Q: How does a nanobody grip a site where greasy side chains lie among acidic and basic ones?

A: It has to cover the nonpolar patches without stranding the charges beside them. That is the problem on this DUF1801 domain-containing protein from an Actinomycetes bacterium. All structures and binding effects here are predicted, and none has been measured.

Q: The target sequence is: MTVIDDFLVGVKEPQRSVLLELRKVILEFIPDAEECISYNLPCFKVDGKGIAGFDAYKNHNSYFPFSGHVFQELTSELEGYTFTKGSLHFSKDECLPRDLVKRLIEVRLAQAF

The starting nanobody is: QVQLVESGGGLVQAGGSLRLACIASGRIRILYAVAWFRQAPGKEREFVAAIRLSGGSTYYGESVKGRFTISRDNAKNTVYLQMNRLKPEDTAVYFCAADLMVRDNYDEPSYYPFWGQGTQVTVSS

Structure prediction before any mutation:
């Protein structure tokens, strides 16, 4: 049980299962990441830097790359998604594709280190 | 920041052996994999071998499989490439590279944000 497991107990289905899957996918790529809660949202840190995070909202989920410059590197892969510089929206019912999560983490890590 | 330094290159007769070392320093705790690539004059970089730093899984390019062995010594922060039964076509600059995440495969140079400067291996006939 981690702090993110505790956070997700309070999230309703189907979003709880979707975000649990996203957590699993993130940890497949960065298994030693520190899980924490930062400003009331789940966060995955590597060597003190936020690399990935997510939260549940009433009508969607959001992915946070903790950098305003990640999504601009991925515009073709993000076709069809709604996003700001710091937040990528995705379905309450379906996790982000594994290859997209890989790319989000890859770009963020290259910028951070 | 991570620094990678290769050593062990040189001139060797066909059929001979060399052992390359890649020594990592700096923020090495963030590394998940180390790989060797090689580049002959006028050619693109070719994947040689990779090792995951957790679990020790190894991967090899087809042209070196069975002849080369990648291994590591965590106590010295060093990854080795043992090259046996060397051929003239193995002549190249050999680069080590390091990756920051777990992947399904390791054979693309674009996966690697950190690179050494390279060491020359020359195999004479």

What does the binder mutation Y111L in CDR3 do, numbering sequentially along each chain rather than by an antibody scheme?

A: The calculation strongly disfavors it. Y111 only grazes target E106, yet with leucine no reliable binding pose emerges. So faint a contact does not explain the loss; the ring may support the loop's shape.

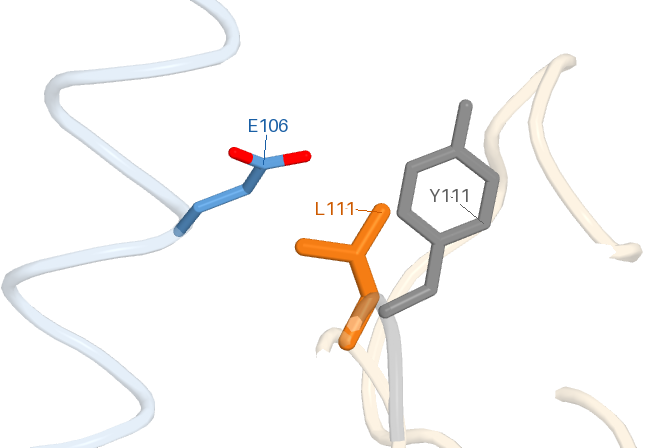
Binder Y111L near target E106, with the old side chain gray, the new one orange and target residues blue. The close-ups each come from a single predicted structure, whose polar contacts are dashed; some don't hold up in repeat predictions, and the text doesn't count them.

Q: What about Y32I in CDR1?

A: It is favored and becomes the best design so far. Tyrosine lies against target I30, P31 and D32 and hydrogen-bonds to the D32 backbone. Isoleucine merely brushes D32, and binder R103 also stops packing against target E106. Lost contacts cannot explain a gain, but a smaller side chain may let the loops settle more comfortably.

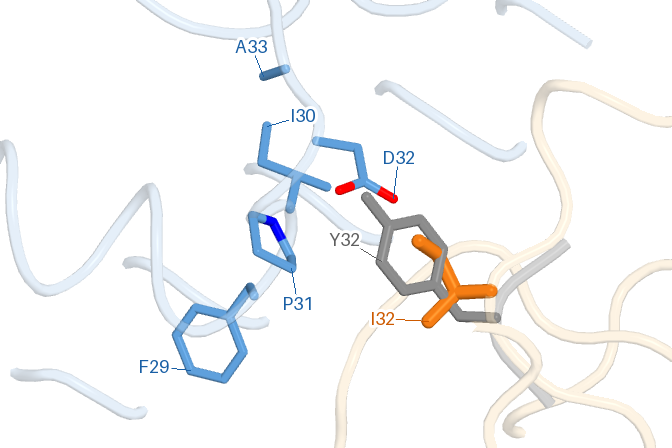
Binder Y32I beside target F29, I30, P31, D32 and A33.

Q: On that design, what if the binder takes I30L, I32T and M101L together?

A: This mutant is strongly disfavored and has no dependable pose. Beforehand, binder I30 rests on target D47 and F113, I32 skims target D32, and M101 in CDR3 spans target F29, K102, I105, E106 and L109. Two packing residues change shape at once, so the blame cannot be assigned.

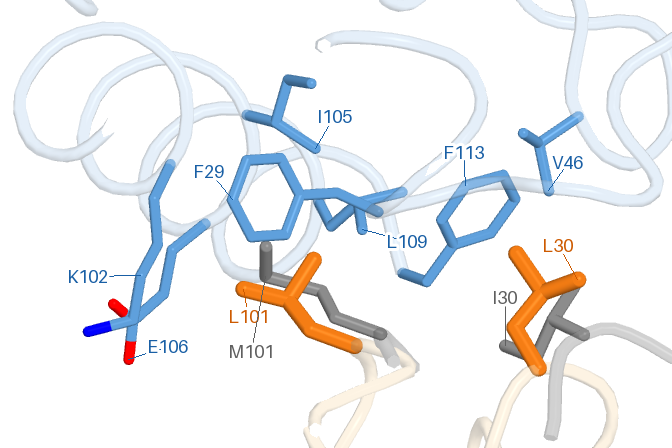
Binder M101L and I30L with target F29, V46, K102, I105, E106, L109 and F113.

Q: And S110A in CDR3?

A: The calculation disfavors it. Serine makes glancing contact with target E106, while alanine has no persistent partner. The hydroxyl may suit this polar edge, though the evidence is thin.

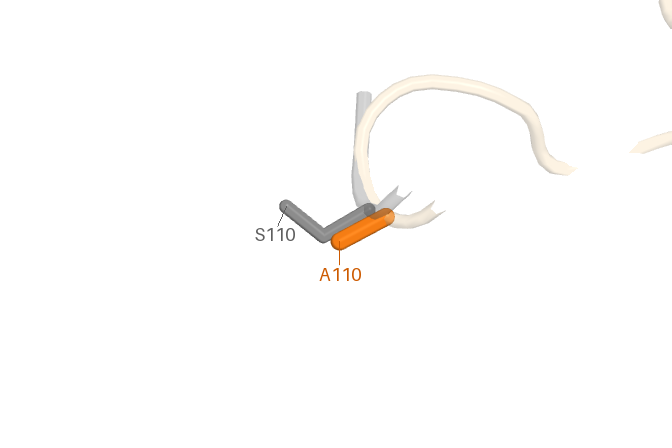
Binder S110A, with no target residue close enough to be drawn.

Q: How does binder I30M fare?

A: It is disfavored. Methionine keeps target D47 and F113 and adds V46, while binder I32 and P113 gain packing on target P31 and F113, respectively. However, binder R29 loses its salt bridge to D47, and binder R27 leaves target F113 and its like-charged neighbor K49. The longer side chain seems to shift CDR1 at a cost the new contacts do not repay.

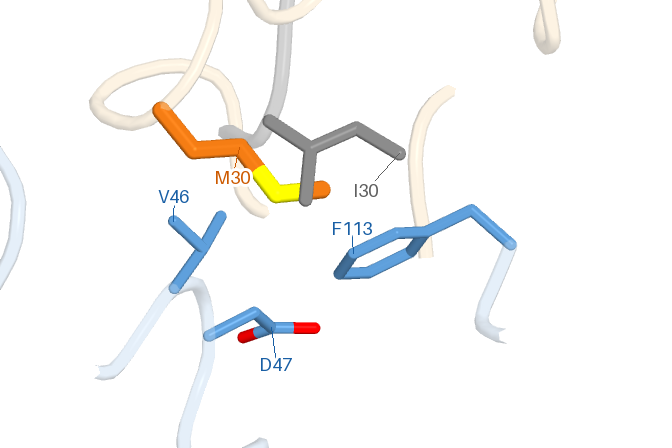
Binder I30M with target V46, D47 and F113.

Q: What about V34M in CDR1 with M101I and N105D in CDR3?

A: The set is heavily disfavored, leaving no trustworthy pose. Binder V34 and N105 have no steady hold on the target, whereas M101 has a broad one. Shortening that side chain could matter, but so could the added negative charge or bulk.

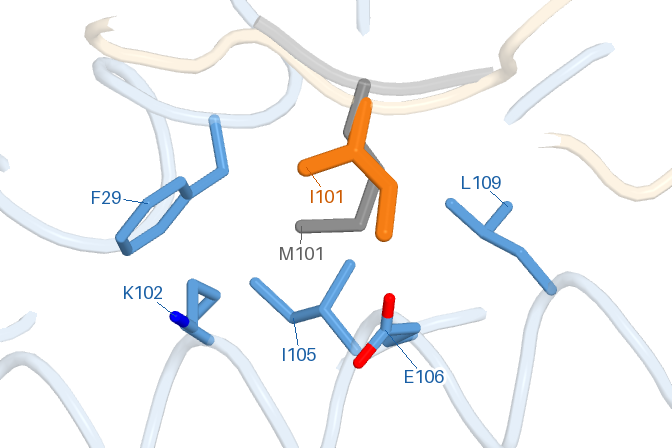
Binder M101I, laid onto the earlier design's pose, with target F29, K102, I105, E106 and L109.

Q: And binder I30L alone?

A: It is strongly disfavored. Leucine still meets target D47 and F113, and only binder R27's packing on target F113 disappears, which hardly explains so large a drop. Isoleucine's branch next to the backbone may help shape CDR1. This mutation could by itself account for the result of the earlier triple containing it.

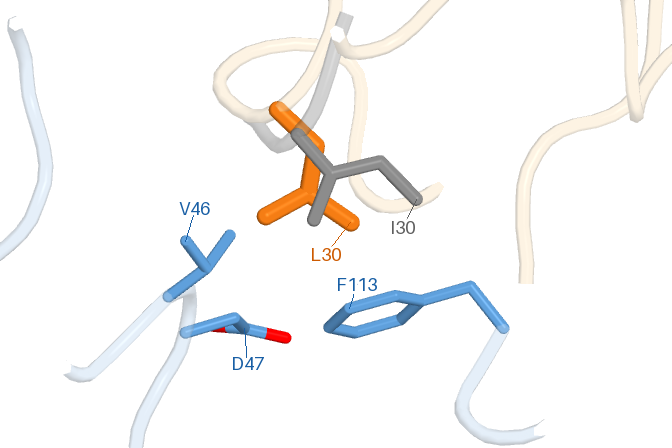
Binder I30L with target V46, D47 and F113.

Q: What does M101Y do?

A: The calculation strongly disfavors it and finds no convincing pose. Methionine fits between target F29 and the helix bearing K102, I105, E106 and L109. A rigid ring with a polar tip probably cannot follow that contour.

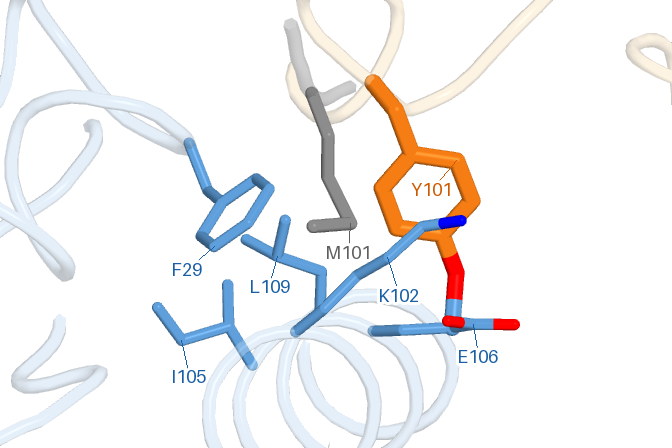
Binder M101Y with target F29, K102, I105, E106 and L109.

Q: And its neighbor, L100V?

A: That mutant is disfavored. Leucine covers target L109 and F113; valine keeps L109 but trades F113 for V46. CDR1 contacts shift as they do with I30M, including loss of the bridge from binder R29 to target D47. Binder D104 gains a salt bridge to target K102, evidently too little compensation. Position 100 seems to need more reach than valine offers.

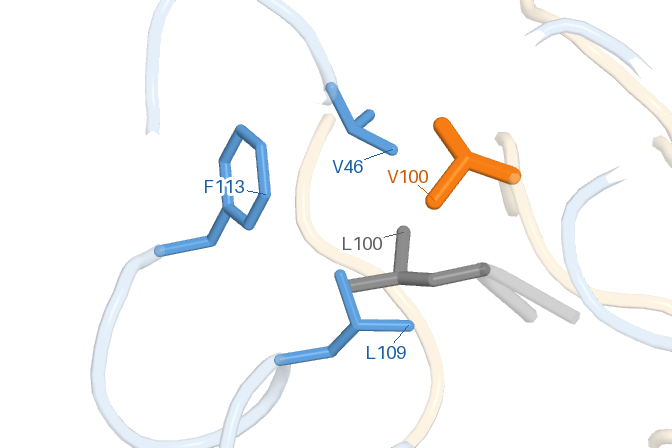
Binder L100V with target V46, L109 and F113.

Q: What happens with V102P in CDR3?

A: It is strongly disfavored, and the pose becomes uncertain. Valine sits against target F29 and P31 and forms a backbone-to-backbone hydrogen bond with F29. Proline lacks an amide hydrogen and restricts the backbone, either of which could break that pairing.

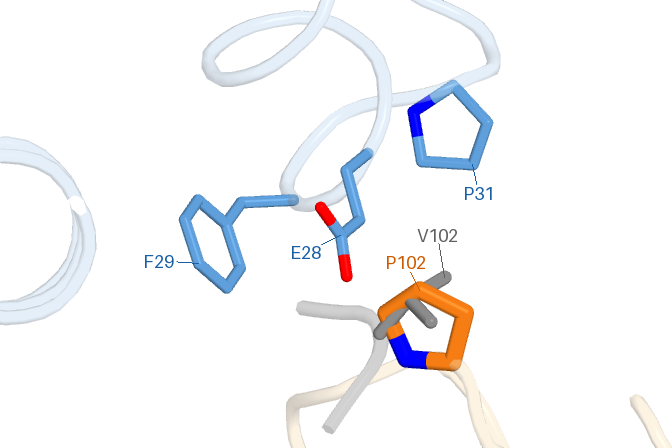
Binder V102P with target E28, F29 and P31.

Q: How about L100M, D107N and P113F, all in CDR3?

A: The calculation favors the combination, which joins Y32I in the best design so far. Methionine keeps leucine's partners, target L109 and F113, and position 107 stays out of steady contact. Where proline had no lasting contact, binder F113 lies across target E106, L109 and A110. Binder R103 also regains its packing on E106. The ring is a plausible source of the gain, but these mutations are not separated.

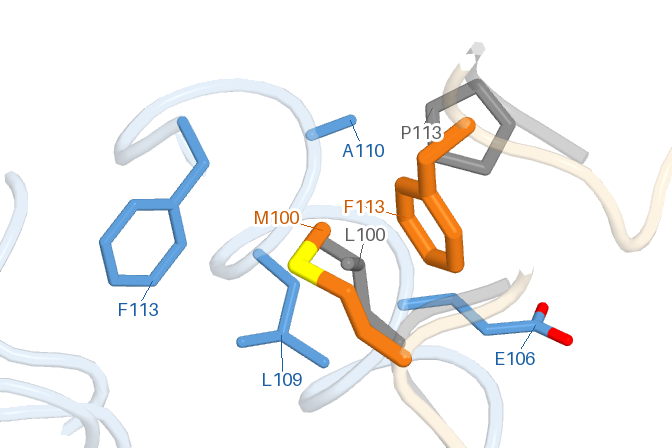
Binder L100M and P113F with target E106, L109, A110 and F113.

Q: From there, what do V34M, M100L and M101I do?

A: The calculation is about neutral, so they are not kept. Position 34 remains off the interface, and leucine holds target L109 and F113 as methionine does. Isoleucine retains target F29, E106 and L109 but loses K102 and I105. Binder R103's packing on E106 and binder D104's salt bridge to target R98 also go. Since V34M and M101I are tolerated here, their earlier result may reflect N105D or the different background.

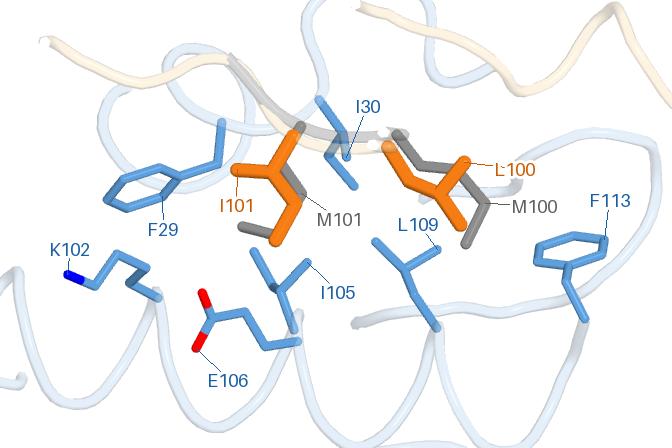
Binder M101I and M100L with target F29, I30, K102, I105, E106, L109 and F113.

Q: What if the binder takes I30L, M101L and F113H?

A: That mutant is heavily disfavored, with no reliable pose. It alters three packing sites: binder I30 on target V46, D47 and F113, M101 between target F29 and the helix, and binder F113 further along that helix. I30L is already costly alone, so this says little about the other two.

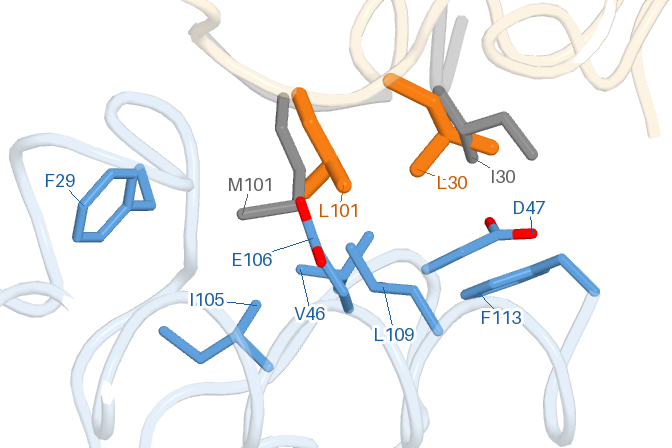
Binder M101L and I30L with target F29, V46, D47, I105, E106, L109 and F113.

Q: And binder I30R?

A: The calculation strongly disfavors it, and no clear pose survives. Although target D47 offers an opposite charge, isoleucine also covers the nonpolar target V46 and F113. A long, charged side chain probably fits poorly there.

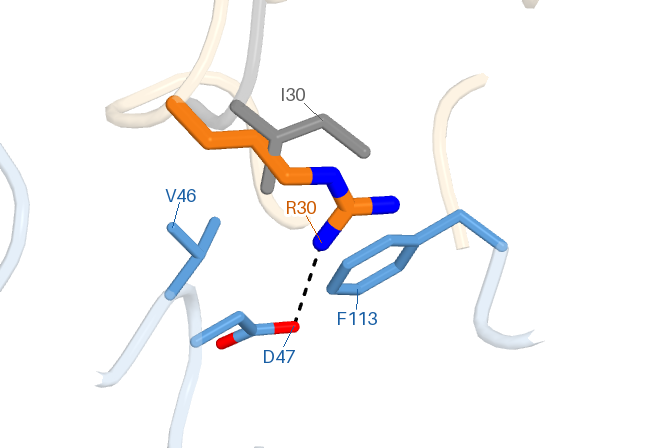
Binder I30R with target V46, D47 and F113.

Q: What about R27W in CDR1?

A: It is strongly disfavored and yields no dependable pose. Arginine packs against target D47 and F113 and forms a salt bridge with D47, despite the nearby positive charge of target K49. Tryptophan would remove that repulsion, but it gives up the bridge and adds rigid bulk, apparently a poor exchange.

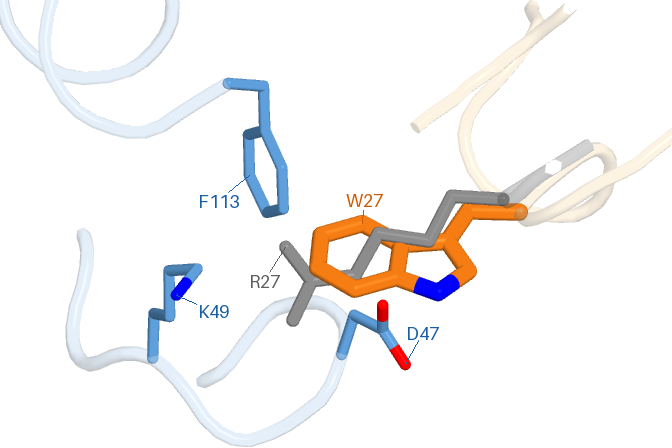
Binder R27W with target D47, K49 and F113.

Q: How does I32L fare?

A: It is favored and is carried into the best design so far. Isoleucine now grazes target F29 and P31; leucine grazes those and D32, while binder V102 stops packing on F29. These light contacts do not explain the gain, though leucine's shape may sit more easily at the rim.

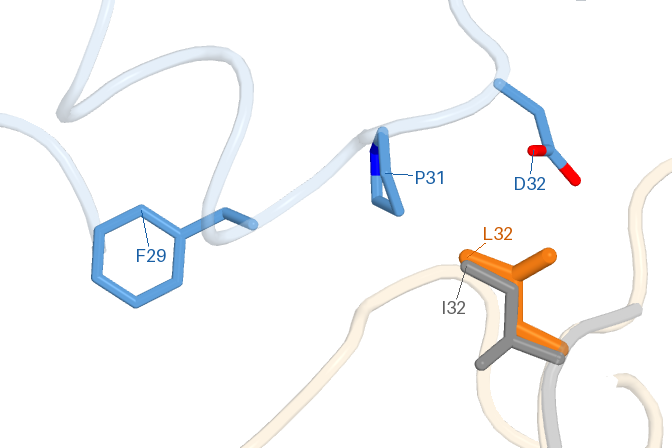
Binder I32L with target F29, P31 and D32.

Q: What do M100V, V102L and F113V do to that binder?

A: Together they are strongly disfavored, leaving no credible pose. Binder M100 covers target L109 and F113, V102 pairs with the target F29 backbone and touches P31, and binder F113 covers target E106, L109 and A110. Two valines may leave L109 poorly covered, but no single mutation can be blamed.

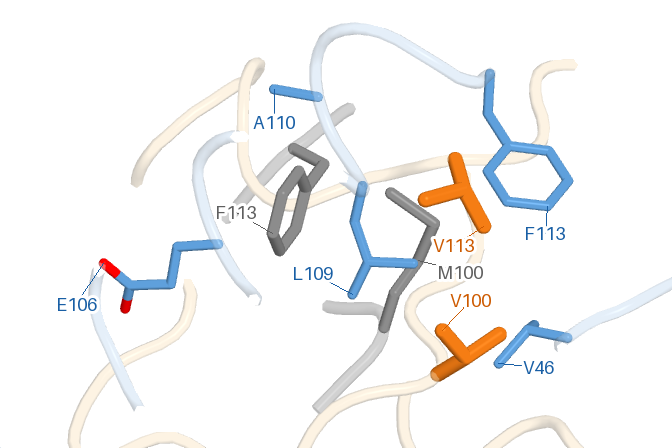
Binder M100V and F113V with target V46, E106, L109, A110 and F113.

Q: And binder F113I alone?

A: The calculation disfavors it. Isoleucine keeps target L109 and A110 but swaps E106 for target F113. Binder R27 meanwhile loses its hydrogen bond to the target D47 backbone and moves away from target K49 and F113. The flat ring appears to seat the binder better on this helix.

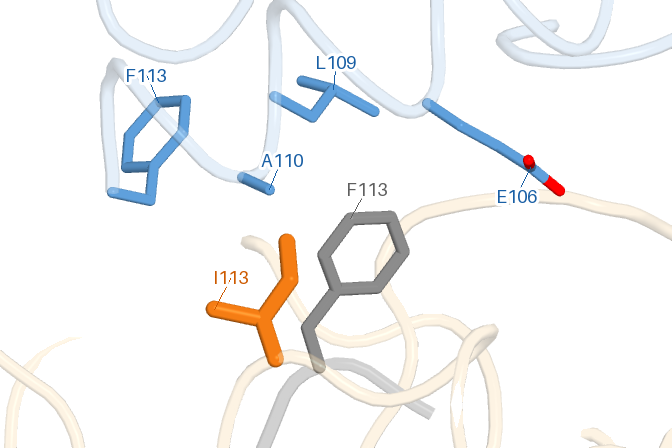
Binder F113I with target E106, L109, A110 and F113.

Q: What about D104F in CDR3?

A: It is heavily disfavored, with no settled pose. Aspartate forms a salt bridge with target R98, which phenylalanine cannot replace. The bridge also vanishes in the neutral triple mutant, so the ring's bulk or a disturbed loop probably contributes.

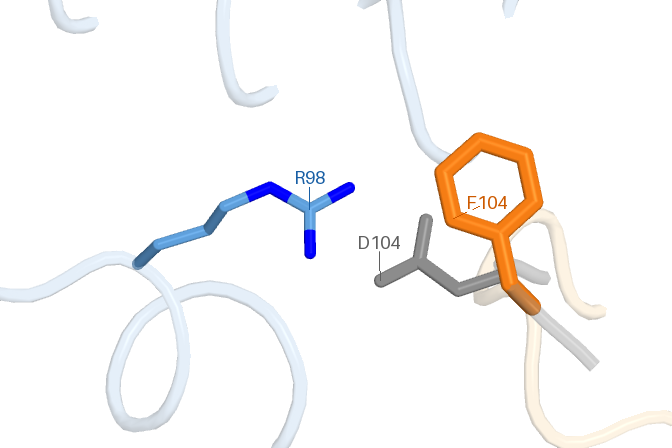
Binder D104F, laid onto the earlier design's pose, with target R98.

Q: Which design is best overall?

A: The one carrying Y32L, L100M, D107N and P113F. The calculation strongly favors it over the start and predicts its interface with confidence.

Its sequence is: QVQLVESGGGLVQAGGSLRLACIASGRIRILLAVAWFRQAPGKEREFVAAIRLSGGSTYYGESVKGRFTISRDNAKNTVYLQMNRLKPEDTAVYFCAADMMVRDNYNEPSYYFFWGQGTQVTVSS

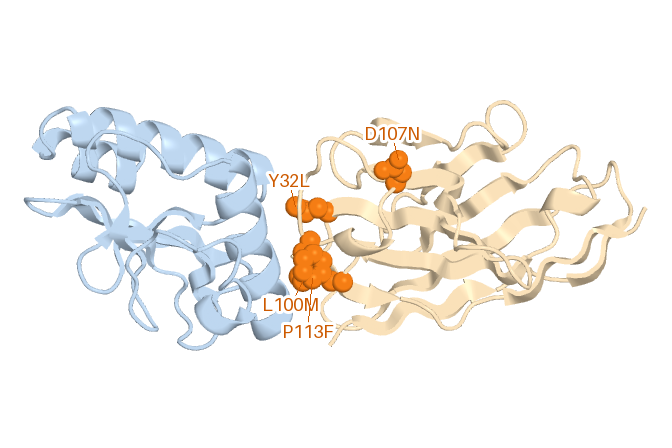
The whole final complex, with the target pale blue, the binder pale orange and side chains that differ from the start as orange spheres.

Q: What does this target want from a binder?

A: The predictions favor a nonpolar center flanked by paired charges. In CDR3, binder position 100 suits methionine or leucine over target L109 and F113, with binder F114 also on target F113. Binder M101 fits between target F29 and the helix, with isoleucine tolerated in one combination. Binder V102 pairs with the F29 backbone, and phenylalanine at binder 113 covers target E106, L109 and A110. In CDR1, the predictions favor isoleucine at 30 and leucine at 32. Around this center, binder R27 and R29 bridge to target D47, binder R103 to target E106, and binder D104 to target R98.

They argue against bulky rings at binder 27, 101 or 104, proline at 102, valine at 100, isoleucine at 113, and leucine, methionine or arginine at 30. They also favor keeping binder S110 and Y111, faint as their contacts are.